The target is choline-phosphate cytidylyltransferase from a Gammaproteobacteria bacterium: MVEKKIIYIDGVFDLFHRGHLESLKKAKNFLNDPDNTYLIVGVVSDIDCESYKRKPIISENDRVEIIKSINLVDQVIFPCPLYSSLEFIKKYNIDIIVHGFSNENDRQNQDKFFFEIKDYFKEIEYYDKISTTDIINKIKNLN

The starting design is a 65-residue minibinder: QEEKMKKAQKLFENFKELYEENKDDDDDDEDTPMGRVKGLAKKILSQPNGEELLMKFLRKVIMGQ

In silico complex, binder last:
């Protein structure tokens, strides 16, 4: 039997939309071997999200239950750490951490800030035709 | 460890410059590792003594203190 690779992605997943779903699909398929990929999804708590962004619209319990229901997802970590560490990676035997594309400045800063784990990071292309902000703005503009 | 201090100082200056540019970014599709760090830094800088607190945070994370 082929040993499974463990891929990790995390996020807030507020107002769950197709962009979130496409990111999970890309994470599961990152190695073109989904049958031998174990996908761990981390969900950011309400209080942690508020510390760097805003209070989520959907409660953390509901966001977790939504992610748990998705067939692509093998395990949910809640609360997930805001900043992955080597200890976290070792605890869950993570082989790859995926996230969306970064600009050049952020990529260079990421290597400095996350030096111990920089080689675990891989980038995926996000589906950018919808975002939580887009949904909020559409709601605000309803007549 | 002097090189790590230079990295912390460069990041500190970068975050100060960005503070005025992006107060309301909450796009989940781009919630990258550095996006969270930048968001946290922005909130720290908005506080009284924000510059001192930000440098303390950056030193703690980058230098393992």
């Amino acid at each position: 039997m082929v040993e499974k690779k463990i891929i990790y992605i995390d996020g807030v997943f507020d107002l769950f939309h197709r962009g979130h779903l496409e990111s999970l699909k890309k994470a599961k398929n990152f190695l073109n071997d989904p049958d031998n990929t174990y996908l761990i999804v981390g969900v950011v708590s309400d209080i942690d999200c508020e510390s760097y962004k805003r209070k989520p619209i959907i409660s953390e319990n509901d966001r977790v239950e939504i992610i748990k229901s998705i067939n692509l997802v093998d395990q949910v970590i809640f609360p997930c750490p805001l900043y992955s560490s080597l200890e976290f990676i070792k605890k869950y035997n993570i082989d790859i951490i995926v996230h969306g594309f970064s600009n050049e400045n952020d990529r260079q800063n990421q290597d400095k800030f996350f030096f111990e784990i920089k080689d675990y990071f891989k980038e995926i292309e996000y589906y950018d035709k919808i975002s939580t902000t887009d949904i909020i703005n559409k709601i605000k503009n309803l007549n | 460890q002097e090189e790590k201090m230079k990295k912390a100082q460069k990041l500190f200056e970068n975050f100060k410059e960005l503070y005025e540019e992006n107060k309301d970014d909450d796009d989940d599709d781009e919630d990258t590792p550095m996006g969270r760090v930048k968001g946290l830094a922005k909130k720290i800088l908005s506080q009284p003594n924000g510059e001192e607190l930000l440098m303390k945070f950056l030193r703690k994370v980058i230098m393992g203190q």

The binder's second helix lies across a site that offers aromatic surface (target Tyr52, Tyr83, Phe113 and Phe114) and acidic groups (target Asp10 and Asp106). The preceding binder loop reaches target Tyr126, while the first and third helices touch target Asn109 and Phe113, respectively. All structures and binding outcomes here are computed, not measured. Each mutant is compared with the parent, the best design so far, and its substitutions are carried forward only if it wins.

Suppose we introduce p.Arg36Asp. What happens to binding?

Result: Predicted binding decreases sharply. In the second helix, binder Arg36 forms a salt bridge with target Asp10 and a hydrogen bond to the backbone of target Leu82. The aspartate mutant cannot be placed reliably, plausibly because like charges now face each other.

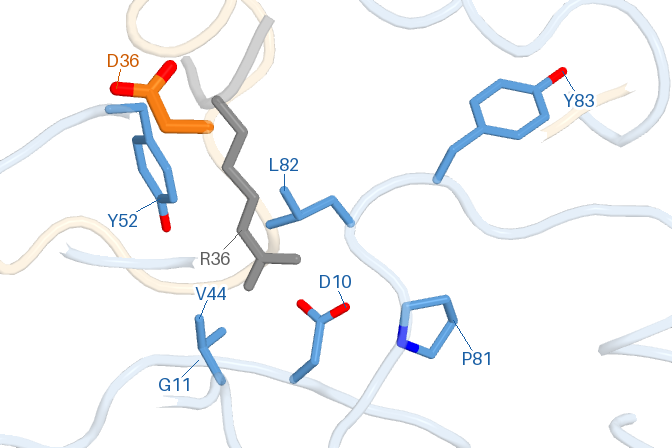
Binder p.Arg36Asp near target Asp10 and Leu82, with the old side chain gray, the new one orange and target residues blue. The close-ups each come from a single predicted structure, whose polar contacts are dashed; only those that persist from model to model count as bonds in the text.

Consider p.Met5Glu + p.Leu18Phe + p.Met34Leu. Does it raise, lower or preserve binding?

Result: It lowers predicted binding. In the binder's first helix, position 5 makes no lasting contact, while Phe18 gains one with target Asn109. Binder Leu34 keeps methionine's partners, but Lys38 stops packing against target Asp106. The contacts single out no cause.

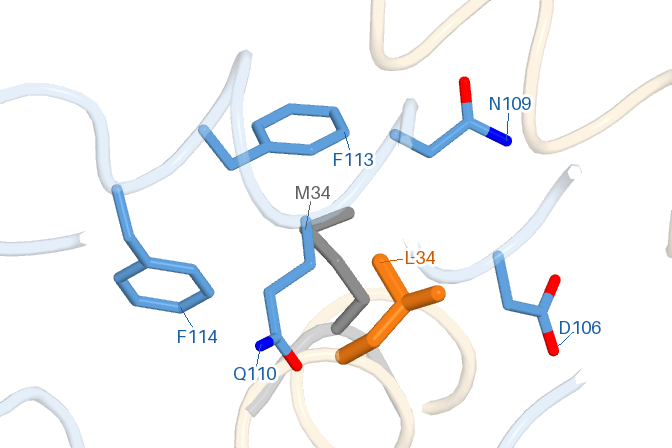
Binder p.Met34Leu among target Asp106, Asn109, Gln110 and Phe113.

Does p.Thr32His make a better or a worse binder?

Result: A better binder is predicted, and it becomes the parent. In the binder's loop, Thr32 only grazes the site, whereas His32 rests against target Gly100 and Tyr126 and hydrogen-bonds to target Ser102. Its larger, polar ring probably suits this partly polar surface.

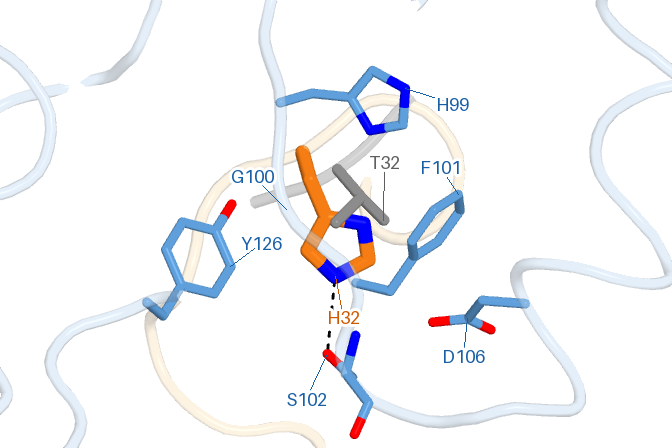
Binder p.Thr32His beside target Gly100, Ser102 and Tyr126.

Does p.Glu30Met + p.Val37Arg reduce affinity?

Result: Yes, it reduces predicted affinity. Binder Met30 adds contact with target Asp128, and binder Arg37 reaches target Leu82 and Tyr83. Placing a charge against target Phe113 and Phe114 may cost more than these contacts repay, though neither substitution is tested alone.

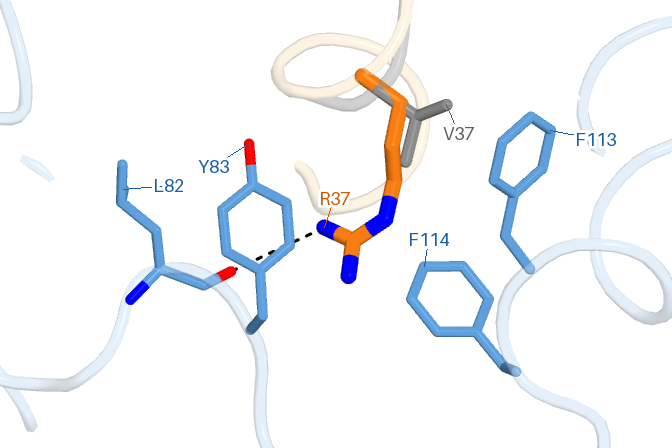
Binder p.Val37Arg with target Leu82, Tyr83, Phe113 and Phe114.

What happens to binding if we introduce p.Gly39Arg?

Result: Computed binding decreases. Binder Arg39 leans from the second helix onto target Tyr52, which glycine hardly reaches, but binder Glu21 loses its hydrogen bond to target Asn109. A local gain may be offset elsewhere.

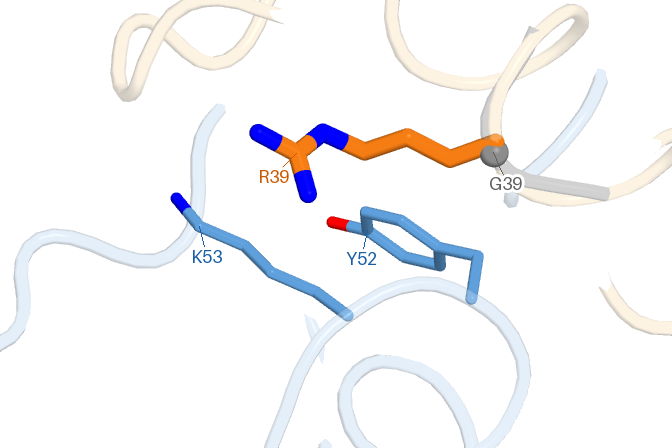
Binder p.Gly39Arg near target Tyr52 and Lys53.

Consider p.Met34Glu. Does it raise, lower or preserve binding?

Result: It lowers modelled binding. Binder Glu34, in the second helix, gains a hydrogen bond to target Gln110 but gives up methionine's contacts with target Asn109 and Phe113. A carboxylate is costly to strip of water and probably suits this partly aromatic patch poorly.

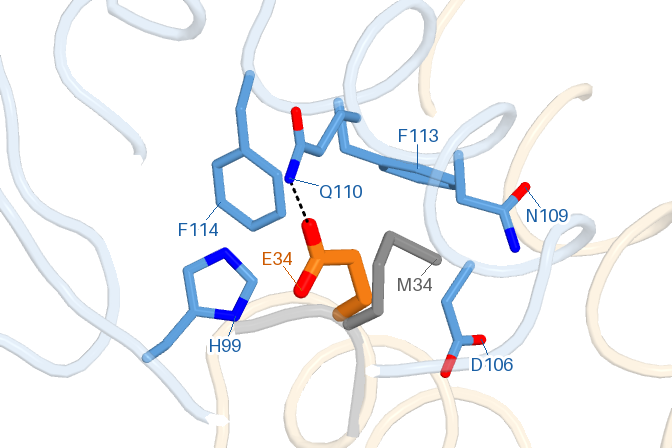
Binder p.Met34Glu among target Asp106, Gln110 and Phe113.

Would p.Asn14Glu + p.Leu18Gly give a better or a worse binder?

Result: A far worse binder is predicted. Both first-helix positions let go of target Phe113, and binder Glu17 loses its salt bridge to target Lys112. Glycine may also weaken the helix.

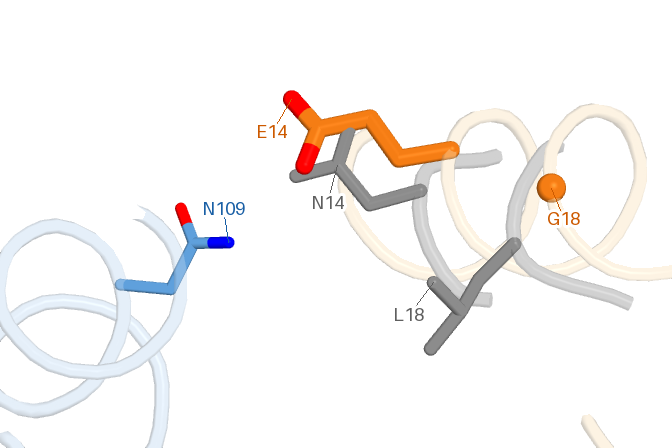
Binder p.Asn14Glu + p.Leu18Gly near target Asn109, with the old binder overlaid on the new pose.

Does p.Asp29Glu + p.Met34Tyr reduce affinity?

Result: Yes, computed affinity falls. In the loop, binder Glu29 keeps hydrogen bonds to target Thr132 and Thr133 but loses aspartate's links to target Lys53 and Arg54. Binder Tyr34 lacks methionine's contact with target Phe114. Either larger side chain may fit less well.

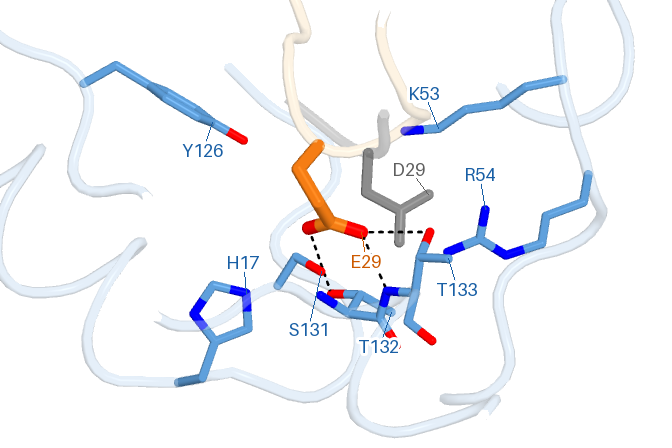
Binder p.Asp29Glu with target Lys53, Arg54, Thr132 and Thr133.

Suppose we introduce p.Asp31Asn + p.His32Tyr. What happens to binding?

Result: Predicted binding decreases. Binder position 31 loses its hydrogen bonds to target Tyr52 and the backbone of target Val12. Binder Tyr32 touches target Ser102 without histidine's hydrogen bond. Together they appear to loosen the loop's hold.

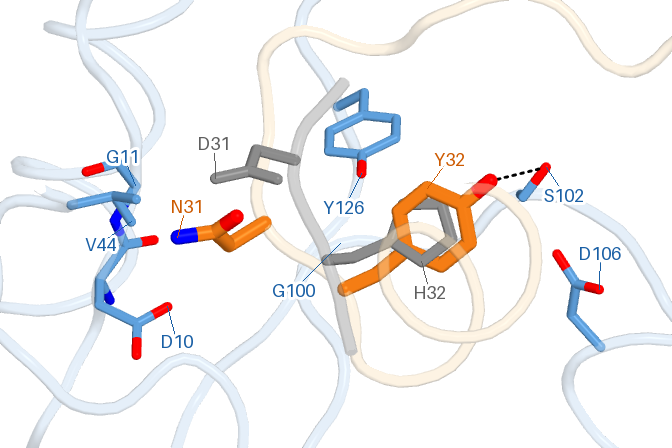
Binder p.Asp31Asn + p.His32Tyr near target Gly11, Ser102 and Tyr126.

Consider p.Leu18Arg + p.Val37Met. Does it raise, lower or preserve binding?

Result: It greatly lowers predicted binding. Binder Met37 adds contact with target Tyr83, but binder positions 14 and 18 both lose target Phe113. Disturbed first-helix packing is a plausible cause, although the two effects cannot be separated.

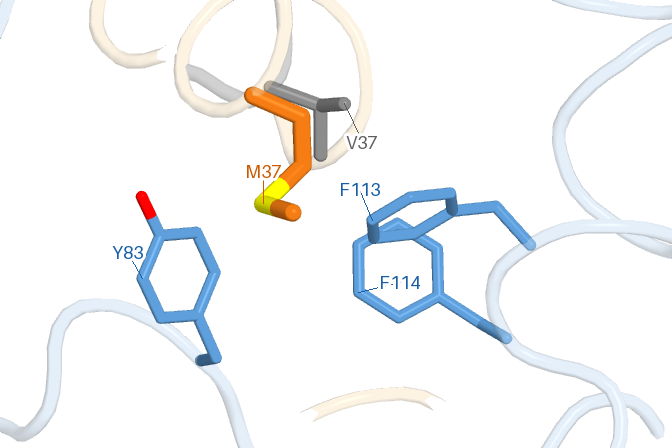
Binder p.Val37Met beside target Tyr83, Phe113 and Phe114.

Is the binder better or worse with p.Arg36Lys + p.Gly39Arg?

Result: Better, by prediction, and both substitutions enter the parent. Binder Lys36 keeps the salt bridge to target Asp10 but leaves target Tyr52, where binder Arg39 now rests. The pose shifts, and binder Lys7 pairs with target Glu116. Since p.Gly39Arg alone loses against the same parent, the smaller lysine may be making room for it.

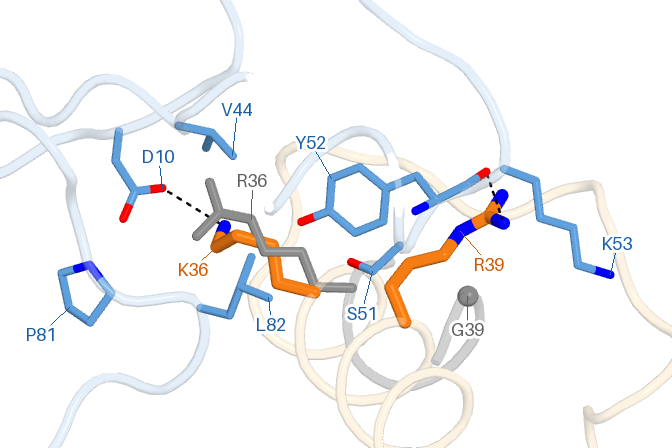
Binder p.Arg36Lys + p.Gly39Arg with target Asp10, Tyr52 and Leu82.

Does p.Ala8Val + p.Gln9Lys + p.Asp28Phe reduce affinity?

Result: No, it raises predicted affinity, and all three are carried forward. Binder positions 8 and 9 make no lasting target contact before or after. In the loop, binder Phe28 meets target Tyr52, whereas aspartate has no stable partner, and binder Arg39 gains target Cys49. Aromatic packing could explain the gain, but no mutant isolates it.

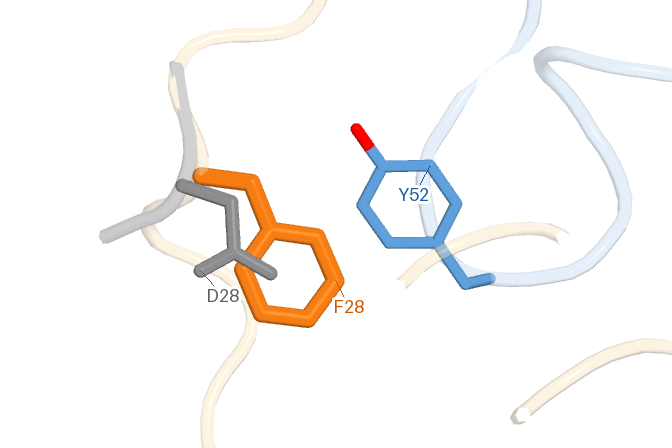
Binder p.Asp28Phe beside target Tyr52.

What happens to binding with p.His32Phe + p.Val37Met?

Result: Modelled binding decreases sharply. Binder position 32 trades target His99 and Ser102 for Gly100, Phe101 and Tyr126, and binder Phe28 leaves target Tyr52. Binder Met37 keeps valine's partners. Losing histidine's polar ring may rearrange the loop, though methionine's bulk could also contribute.

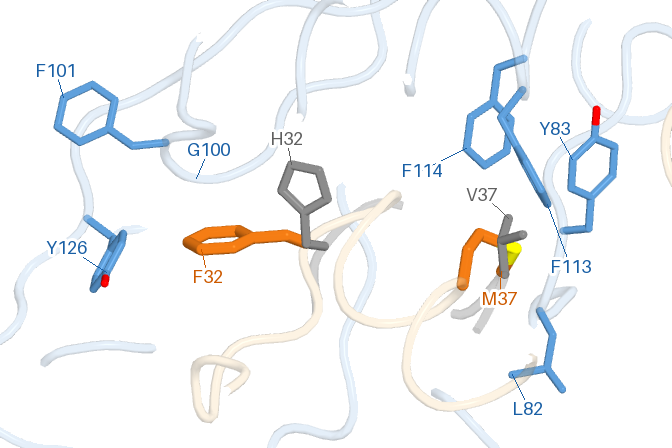
Binder p.His32Phe + p.Val37Met among target Phe101, Phe113, Phe114 and Tyr126.

Consider p.Asn14Ile + p.Glu30Asp. Does it raise, lower or preserve binding?

Result: It lowers computed binding by a wide margin. Binder Ile14 cannot make asparagine's side-chain hydrogen bond to the backbone of target Lys112. Binder Asp30 gains a salt bridge to target Lys53 but loses target Val12. The pose shifts and binder Leu18 leaves target Phe113, so the new charge pair seems too little compensation.

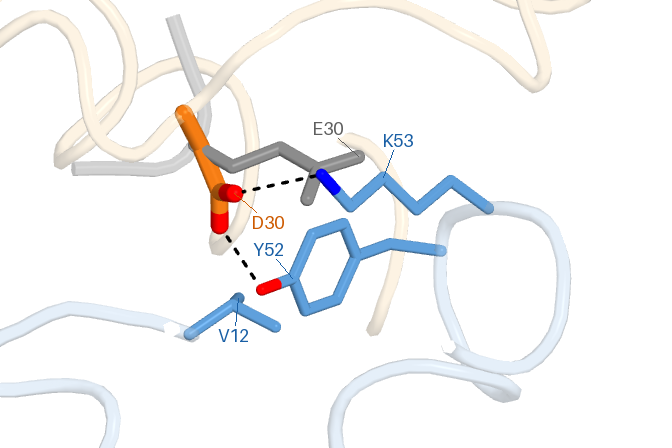
Binder p.Glu30Asp near target Val12, Tyr52 and Lys53.

Would you expect a better or a worse binder from p.Leu18Ile + p.Arg39Gly?

Result: A worse binder is predicted. Binder Ile18 still meets target Phe113, but binder Gly39 gives up target Cys49 and Leu82 and only brushes target Tyr52. The pose shifts, and the missing arginine packing may be part of the cost.

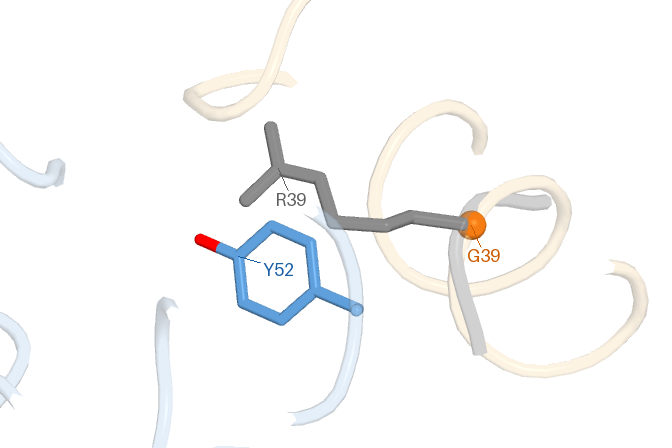
Binder p.Arg39Gly near target Tyr52, with the old binder overlaid on the new pose.

Does p.Asn14Asp + p.Phe15Tyr + p.Pro33His reduce affinity?

Result: Yes, predicted affinity falls steeply. Binder Pro33, at the start of the second helix, nestles against target His99, Phe114 and Phe121, and histidine loses these contacts in a shifted pose. Binder Asp14 swaps a hydrogen bond to the backbone of target Lys112 for a salt bridge, while binder Tyr15 stays on target Phe113. Losing proline's compact fit is one possible cause.

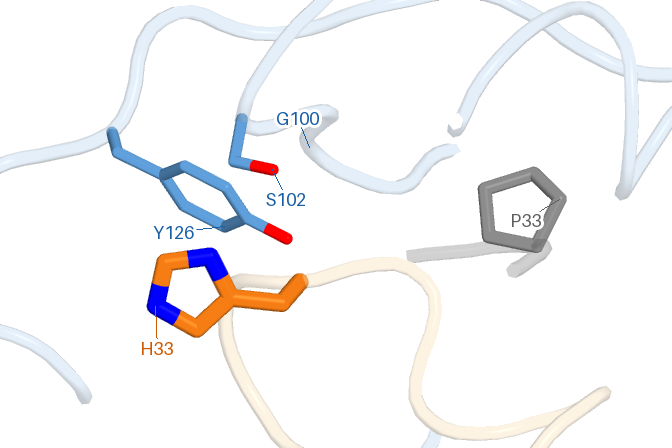
Binder p.Pro33His near target Gly100 and Ser102, with the old binder overlaid on the new pose.

Suppose we introduce p.His32Thr + p.Lys36Arg + p.Arg39Gly. What happens to binding?

Result: Predicted binding decreases. With these starting residues restored, binder Arg36 still pairs with target Asp10, but binder position 32 loses target His99 and Ser102, and position 39 loses most of its packing. As a group, the earlier substitutions still appear useful.

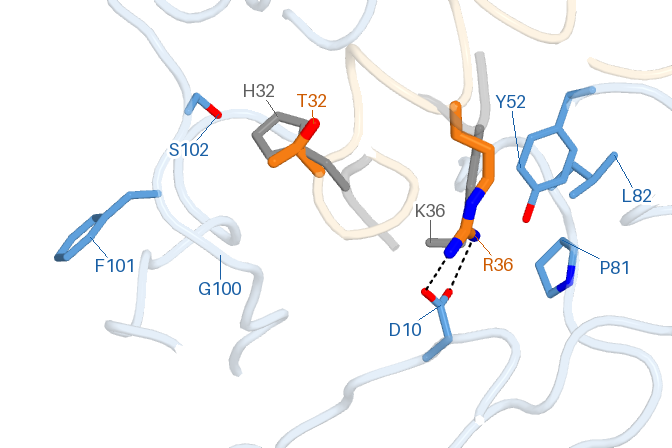
Binder p.His32Thr + p.Lys36Arg with target Asp10, Tyr52, Gly100 and Ser102.

The best design overall carries p.Ala8Val + p.Gln9Lys + p.Asp28Phe + p.Thr32His + p.Arg36Lys + p.Gly39Arg and is predicted to bind far better than the start: QEEKMKKVKKLFENFKELYEENKDDDDFDEDHPMGKVKRLAKKILSQPNGEELLMKFLRKVIMGQ

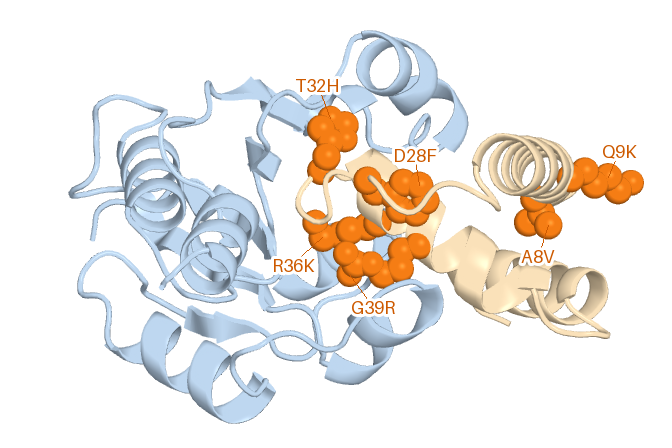
The final complex, with the target pale blue, the binder pale orange and side chains that differ from the start as orange spheres.

Along the binder's second helix, the predictions favor a positive charge at 36 facing target Asp10, with lysine preferred when binder Arg39 covers target Tyr52. They also favor keeping nonpolar Pro33, Met34 and Val37 against the aromatic patch around target Phe113 and Phe114. In the binder's loop, the polar ring of His32 has the most direct support, while aromatic Phe28 and the original acids at 29 to 31 are supported only by combined substitutions. The same caution applies to binder Asn14, which hydrogen-bonds to target Lys112, and binder Leu18, which covers target Phe113.

The predictions argue against acids at binder positions 34 and 36 and, less directly, against larger residues at 37 or substitutions that pull the first helix off target Phe113. They tend to favor a new contact only when enough of the surrounding interface holds.